# A nanobody against a Lactobacillales relaxase domain

The target is a relaxase/mobilization nuclease domain-containing protein from Lactobacillales, possibly just one domain of it. The site is a helical surface rich in acidic and polar side chains, and the binder is a 120-residue nanobody (VHH).

Target sequence: PTWKDQIRQAVDHTMQNPLIRDFQAFQADLKQQAVKVWERGKHLTYQLLGTNYKSRGTKLGLDYEKETIFNELASRQTQARINQQPVRTINATIDPAQSNPGRTPKLPGHSDSTASHS

Starting nanobody: QVQLQESGGGLVQAGGSLRLSCAASGSFLSFYRVGWYRQAPGKEREQVAGILTSGTTAYADSVKGRFTISRDNDTVYLQMNSLKPEDTAVYYCAAIYRPPGSSYSSYEYWGQGTQVTVSS

This is the structural model for those sequences.
């Protein structure tokens, strides 16, 4: 695979993990795969760490452009906020009276501990 | 083996519309990033639209505002409006799945293509 293909593969891998929900997480996960990414104006630039090989997302393809990446991450963040939003009607009137010794309380907005979505 | 089949191509006058479909054998497209690509004679294949598993879409500048990619569970569509002669090409759908793990491999599946011809 070319060096551009290596970058494409790293981005594809990162984006298959739905817990990557903002740009900082996107950058961190790519860094674990030896890819640096940063914003420059309307573009994202990707670089294989330890090399001079870098490319703007527009040269890698539509799926790697800033607009595509940022729109997807924003969508994920919105869905995460909806899933964490407490809906606290009084149906809880039944459950907390039954605070039993074996139950682990859940925090409002607690995300599932599910690993990457395959 | 997954097979992708495009349909909906044909001859249309400039300003017209066509809707392309991409169907998979089996219900695999929900796990794949899908894109529409085109290749005119003597030119390199280019991606014109893409849709991620989450539903996020992307478009080449040359088709923004005119083309719309969409999907249901097992079919991906490309609605093409305000067609121009420069849109004449063979259109392909392709699906890409990246398995979890360390391989960095992805599976690509391509259709056989459907001809779109836009007369002036």
């Amino acid at each position: 695979p070319t060096w551009k293909d290596q970058i494409r593969q790293a981005v594809d891998h990162t984006m298959q993990n739905p817990l990557i929900r903002d740009f900082q997480a996107f950058q961190a996960d790519l860094k674990q795969q030896a890819v640096k990414v940063w914003e420059r104006g309307k573009h994202l630039t990707y670089q294989l760490l330890g090399t001079n090989y870098k490319s703007r997302g527009t040269k890698l393809g539509l799926d790697y452009e800033k607009e595509t990446i940022f729109n997807e991450l924003a969508s994920r963040q919105t869905q995460a906020r909806i899933n964490q939003q407490p809906v606290r009607t009084i149906n809880a009137t039944i459950d907390p009276a039954q605070s039993n010794p074996g139950r682990t309380p859940k925090l409002p907005g607690h995300s599932d501990s599910t690993a990457s979505h395959s | 083996q997954v097979q992708l089949q495009e349909s909906g191509g044909g001859l249309v006058q400039a300003g017209g519309s066509l809707r392309l479909s991409c169907a998979a054998s089996g219900s695999f497209l929900s796990f794949y990033r899908v894109g529409w690509y085109r290749q005119a004679p003597g030119k390199e294949r280019e991606q014109v639209a893409g849709i991620l598993t989450s539903g996020t879409t992307a478009y080449a500048d040359s088709v923004k505002g005119r083309f719309t990619i969409s999907r249901d569970n097992d079919t991906v569509y490309l609605q093409m409006n305000s067609l121009k002669p420069e849109d004449t090409a063979v259109y392909y759908c392709a699906a890409i799945y990246r398995p979890p793990g360390s391989s960095y491999s992805s599976y690509e599946y391509w259709g056989q293509g459907t001809q779109v011809t836009v007369s002036s």

All structures and binding outcomes here are computed predictions, with no experimental measurement behind them. Numbering runs sequentially along each chain and follows no antibody scheme.

At the start, nanobody R33 in CDR1 forms salt bridges with target D12 and D63. CDR2 lies along target T68 and E72, and CDR3 reaches target D12. From the framework, Q47 and A60 rest against target L62, while K64 pairs with target E67. Each variant changes the nanobody and is compared with the baseline, the best design up to that point.

## CDR1 and CDR2 at the acidic surface

The first variant combines R33->Y, P99->A and Y104->F. R33 makes its salt bridges and a hydrogen bond to target Y64, whereas the two CDR3 residues have no lasting contact. The result is a large predicted loss, and the nanobody cannot be placed reliably. Removing the positive charge between two aspartates is the likeliest cause, though it is not tested alone.

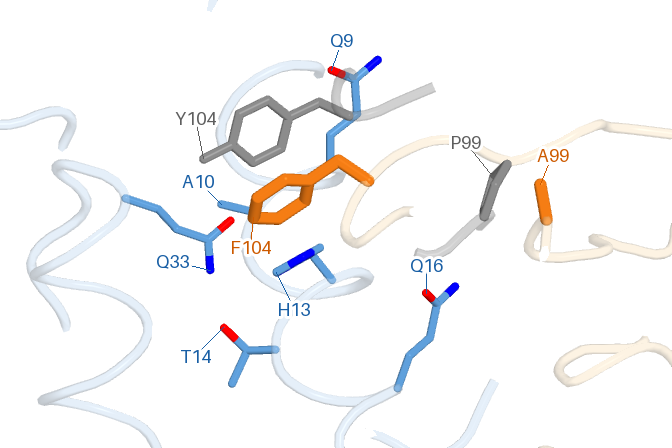
Y104->F and P99->A near target Q9, H13, Q16 and Q33, with old side chains gray, new ones orange and target residues blue. These views use one predicted model apiece and draw its polar contacts as dashes; the discussion ignores those that don't recur across predictions.

L52->S shortens a CDR2 side chain lying against target E72, and Y97->K replaces a CDR3 ring that grazes target Q16. This variant scores below the baseline. Its binding geometry is uncertain, but serine probably cannot cover the glutamate's carbon stem as leucine does. The lysine may also contribute.

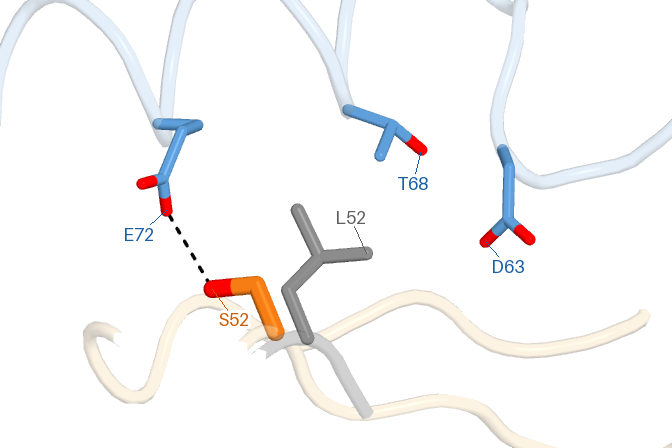
L52->S beside target D63, T68 and E72.

A58->T enlarges a CDR2 residue that sits against target T68, and comes with Y104->T at a position with no regular partner. The pair is computed to be unfavorable. No dependable pose emerges, so a poor fit of branched threonine at 58 cannot be told apart from loss of the CDR3 ring.

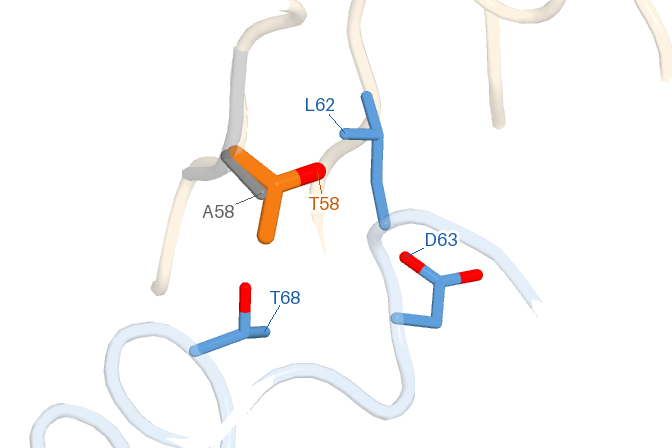
A58->T near target L62, D63 and T68.

Next come S54->K, T56->H and P99->N. The hydroxyl-bearing S54 and T56 both hydrogen-bond to target E72, while P99 has no stable contact. The variant is a much poorer predicted binder, with no settled position on the target. Lysine might seem a natural partner for glutamate, but short hydrogen-bond donors may fit this spot better than bulky ones.

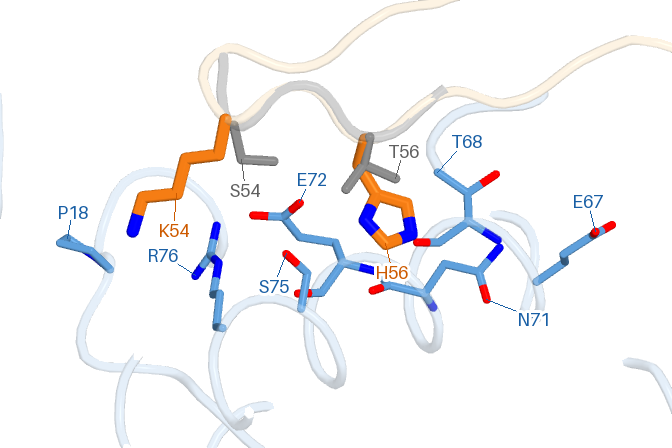
T56->H and S54->K near target N71, E72, S75 and R76.

## CDR3 near target D12 and Q16

P99->I and S106->G alter two CDR3 residues, neither consistently touching the target. Together they give a predicted gain, and both enter the baseline. The pose shifts, yet neither new residue finds a partner. Contacts do not explain the result, although removing a proline and adding a glycine could let the loop settle differently.

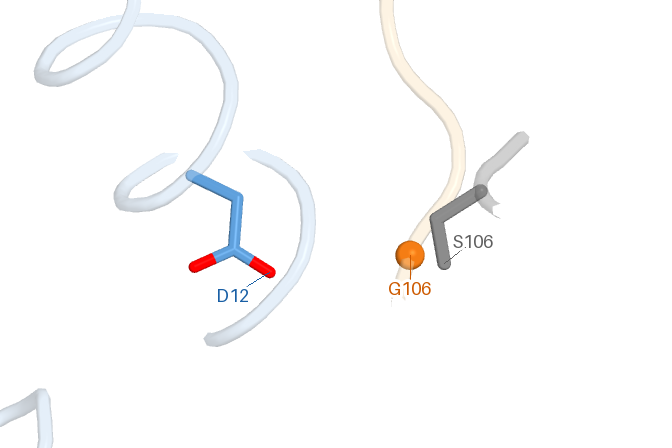
S106->G near target D12.

In this new baseline, Y59 brushes target L62 and R98 only skims target Q16. The variant with Y59->I and R98->L scores above it, and both changes are kept. I59 stays peripheral, but L98 now leans on target D12, and the backbones of residues 98 and 99 hydrogen-bond to target Q16. A58 also gains contact with target L62. The benefit may come from this reseating more than from either side chain itself.

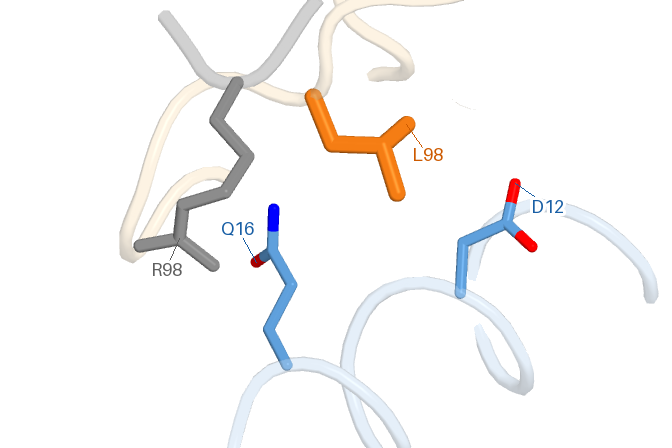
R98->L beside target D12 and Q16.

## CDR2 between target L62 and E72

S54->P removes the hydroxyl bonded to target E72, and A58->G removes the methyl group touching target L62 and T68. The combination is expected to hurt badly, and it leaves the complex without a trustworthy arrangement. Proline cannot donate a hydrogen bond and glycine has no side chain to fill space, so both ends of the CDR2 contact plausibly suffer.

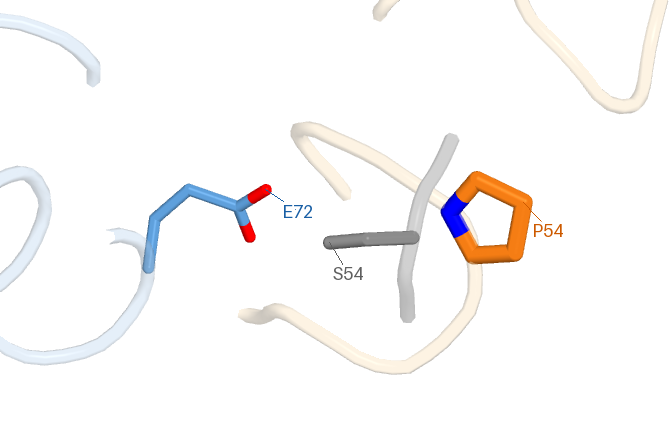
S54->P beside target E72.

T56 rests against target N71 and E72 and hydrogen-bonds to the latter, while G101 in CDR3 lightly touches target H13 and Q16. Changing them with T56->N and G101->T brings a large predicted loss. N56 still bonds to target E72 and adds a bond to the target N71 backbone, but loses threonine's close fit. T101 has no lasting partner. As the pose shifts, Y104 gains a hydrogen bond to target Q33, while A60 leaves target L62 and the I99 backbone releases target Q16. The new bonds apparently do not repay what is lost.

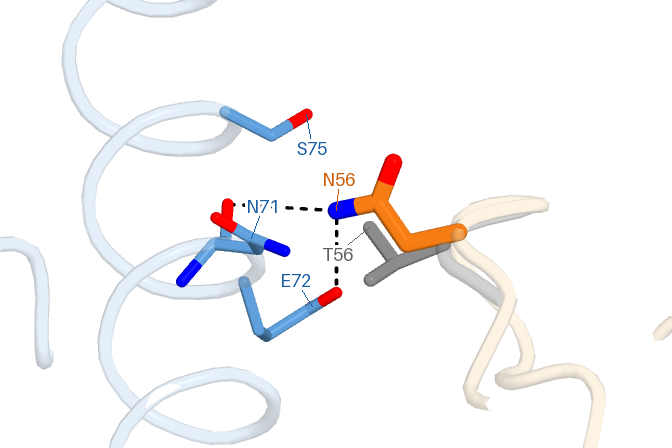
T56->N near target N71, E72 and S75.

A58->N, on its own, puts an amide where alanine meets target L62 and T68. It is computed to be favorable and joins the baseline. With some movement of the pose, N58 keeps both contacts and adds hydrogen bonds to target D63 and T68. Its amide can both donate and accept, and it probably reaches polar groups that the shorter side chains tried here do not.

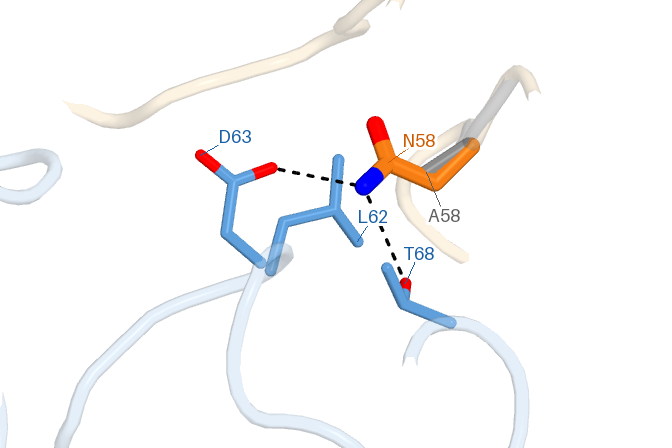
A58->N among target L62, D63 and T68.

## The middle of CDR3

P100->A replaces a proline in marginal contact with target Q16. Predicted binding is about the same, so the baseline stands. The pose moves and A100 has no regular contact, suggesting that the proline ring contributes little here.

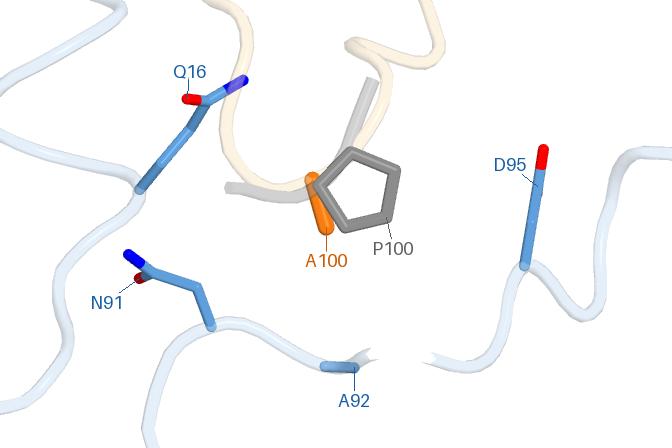
P100->A with target Q16, N91, A92 and D95.

S103->L places a larger, nonpolar side chain where serine just reaches target H13. The variant scores level with the baseline and is not kept. Leucine does settle against the histidine in a shifted pose, but an added contact at this edge seems to be worth little.

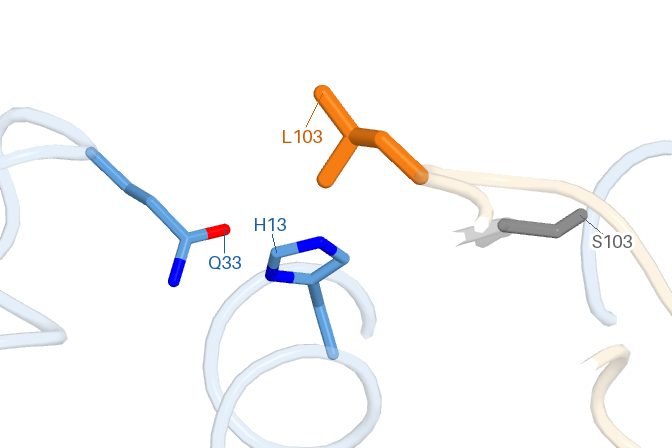
S103->L near target H13 and Q33.

## The E72 contact and the flanks of CDR3

F31->Y, S54->D and I96->P are made together. Of the original residues, only S54 has a steady partner, through its hydrogen bond to target E72. The variant scores far below the baseline, and its placement is unresolved. Aspartate would put a negative charge next to the glutamate, a likely source of repulsion, while proline could distort the base of CDR3.

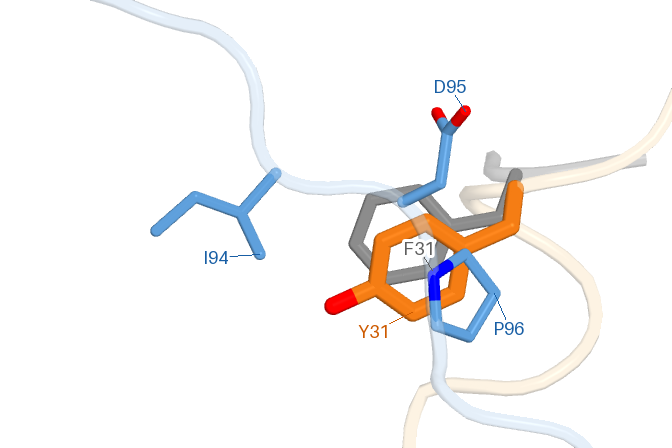
F31->Y with target I94, D95 and P96.

T56->S trims a methyl group from the residue against target N71 and E72, and Y97->R replaces a ring that now has no consistent contact. This is a poorer predicted binder. S56 retains the hydrogen bond to target E72 but loses the snug fit against both residues. R97 finds no partner, and L98 picks up target H13 as the pose shifts. A hydroxyl alone may be insufficient at 56, although the change at 97 could share the blame.

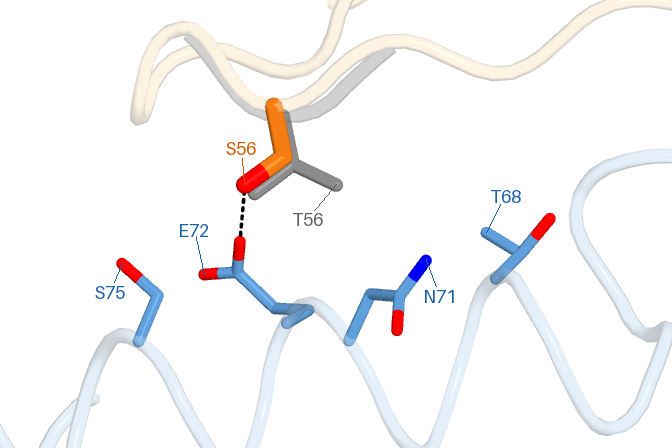
T56->S near target T68, N71, E72 and S75.

The next variant carries L98->R, P100->A and E108->Q. L98 lies against target D12 and Q16, P100 grazes target Q16, and E108 has no stable contact. There is no clear predicted gain or loss, and the baseline is unchanged. In a different pose, R98 forms a salt bridge with target D12 and a backbone hydrogen bond to target Q16. A100 skims target H13 and Q16, and Q108 remains unengaged. The salt bridge may simply trade one workable arrangement for another.

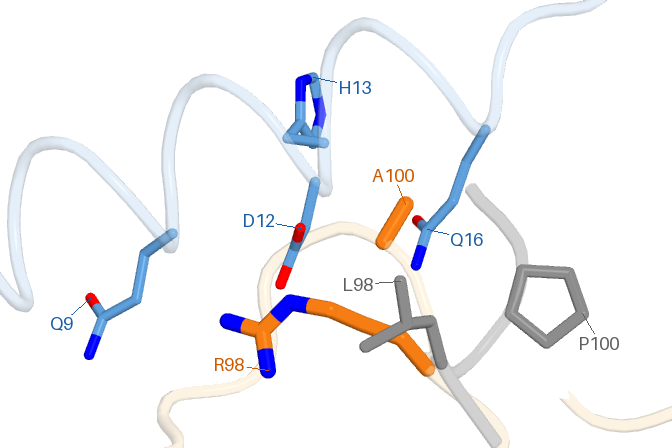
L98->R and P100->A near target Q9, D12, H13 and Q16.

I59->Y restores the original residue at the fringe of target L62, I96->G strips a side chain with no steady contact, and P100->A again replaces the proline beside target Q16. The set is expected to help, and all three are carried forward. Y59 and G96 gain no contacts, but the A100 backbone now hydrogen-bonds to target Q16. In the shifted pose, Y107 bonds to target D63 and Y104 leaves target Q9. Since P100->A alone is neutral, its companions seem necessary, perhaps because glycine lets the loop reposition.

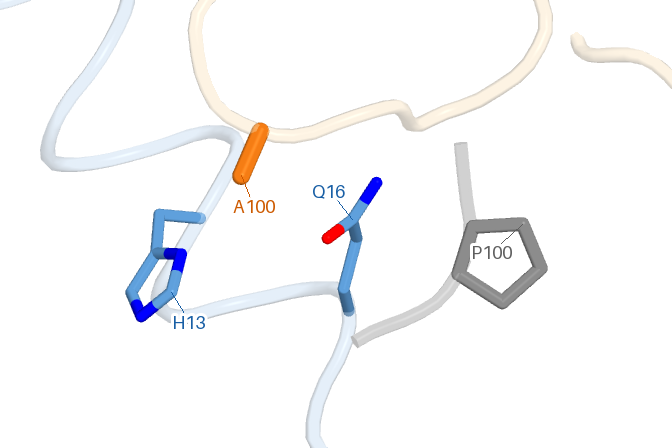
P100->A beside target H13 and Q16.

T56->K, Y59->I and Y107->L follow. T56 holds target N71 and E72, Y59 brushes target L62, and Y107 makes the new hydrogen bond to target D63. The combination is computed to be strongly unfavorable, with no reliable pose. Isoleucine at 59 is tolerated in earlier baselines, so suspicion falls on the long lysine and the missing tyrosine hydroxyl.

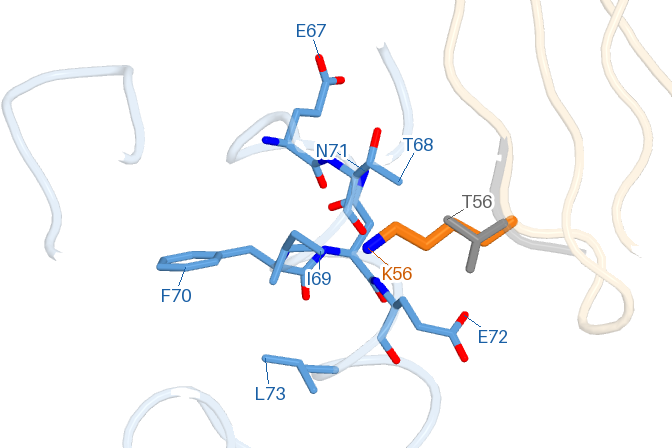
T56->K near target T68, N71 and E72.

## CDR1 and the sides of CDR3

V34->I adds a carbon to a CDR1 residue with no regular target contact. It is expected neither to help nor to hurt, and is not adopted. Isoleucine likewise stays out of the interface, consistent with a conservative change away from the binding surface.

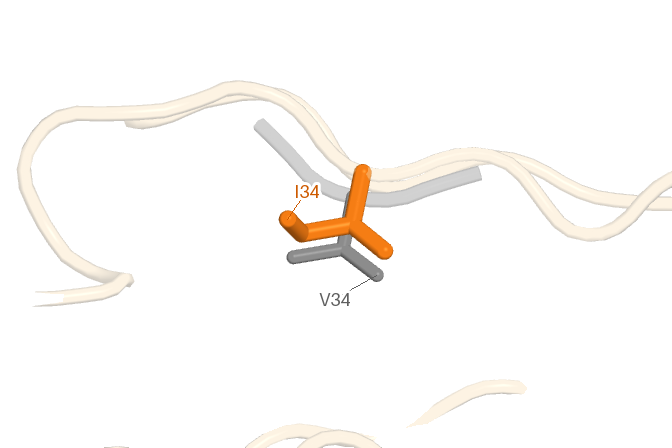
V34->I, with no target residue close enough to be drawn.

V34->I is then paired with L98->R. L98 touches target Q16 and bonds to it through the backbone, while V34 has no partner. The variant scores about even with the baseline, which stays in place. The pose shifts and R98 keeps the backbone bond without the close packing, while I34 remains out of contact. That bond may explain why both leucine and arginine can serve.

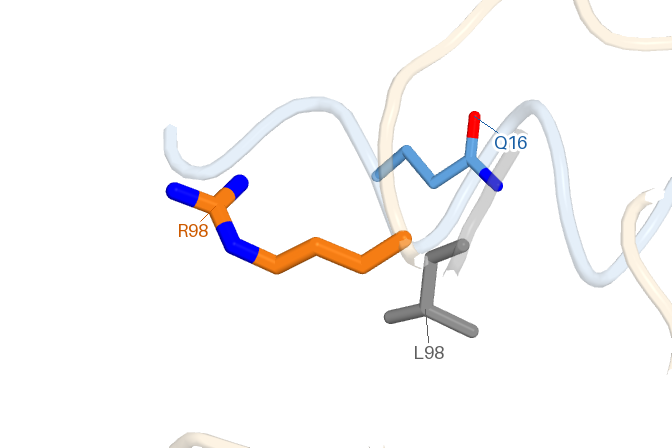
L98->R beside target Q16.

L98->I, S105->Y and Y107->R all alter CDR3. L98 engages target Q16, S105 lightly touches target R8 and Y64, and Y107 bonds to target D63. The outcome is a predicted loss. In the shifted pose, I98 meets target D12 but loses the bond to target Q16, Y105 lies against target R8, and R107 has no lasting partner despite its charge. The new packing probably fails to replace the lost hydrogen bonds.

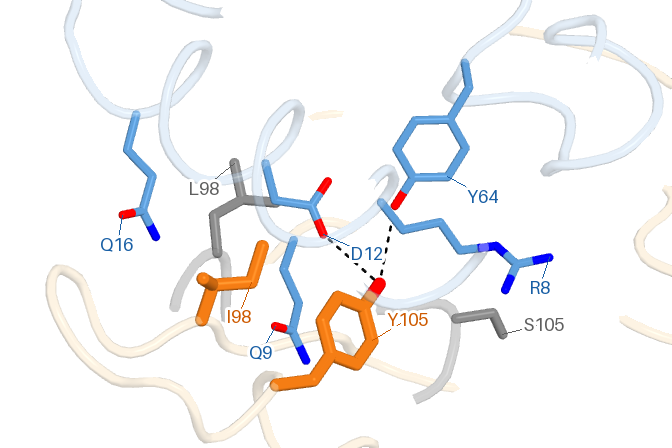
S105->Y and L98->I near target R8, Q9, D12, Q16 and Y64.

## What the target wants

The best design is the baseline established by I59->Y, I96->G and P100->A. It differs from the start by A58->N, I96->G, R98->L, P99->I, P100->A and S106->G. It is a far better predicted binder, with a confidently modelled interface.

Final nanobody: QVQLQESGGGLVQAGGSLRLSCAASGSFLSFYRVGWYRQAPGKEREQVAGILTSGTTNYADSVKGRFTISRDNDTVYLQMNSLKPEDTAVYYCAAGYLIAGSSYSGYEYWGQGTQVTVSS

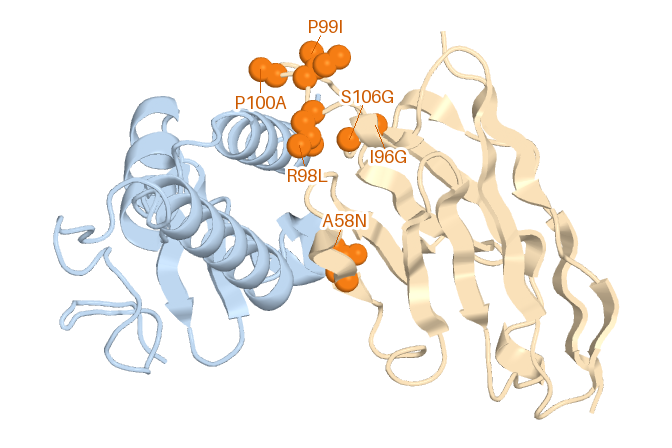
The whole final complex, with the target pale blue, the nanobody pale orange and side chains that differ from the start as orange spheres.

The predictions favor arginine at nanobody position 33, between target D12 and D63, and asparagine at 58, which hydrogen-bonds to target D63, T68 and the L62 backbone. Around target E72, they favor leucine at 52, serine at 54 and threonine at 56, combining short hydroxyl donors with close packing. Framework Q47 against target L62 and K64 paired with target E67 persist, though neither is varied.

In CDR3, the favored loop offers target Q16 backbone hydrogen bonds from positions 98 and 100, and offers target D63 a tyrosine at 107. Leucine or arginine can occupy 98. The preferred loop has glycines at 96 and 106 and no proline at 99 or 100.

The predictions argue against removing R33, placing bulky, charged or proline residues at 54, or replacing T56 or Y107, although that evidence comes from combined changes. They also give no support to adding positive charge simply because the site is acidic.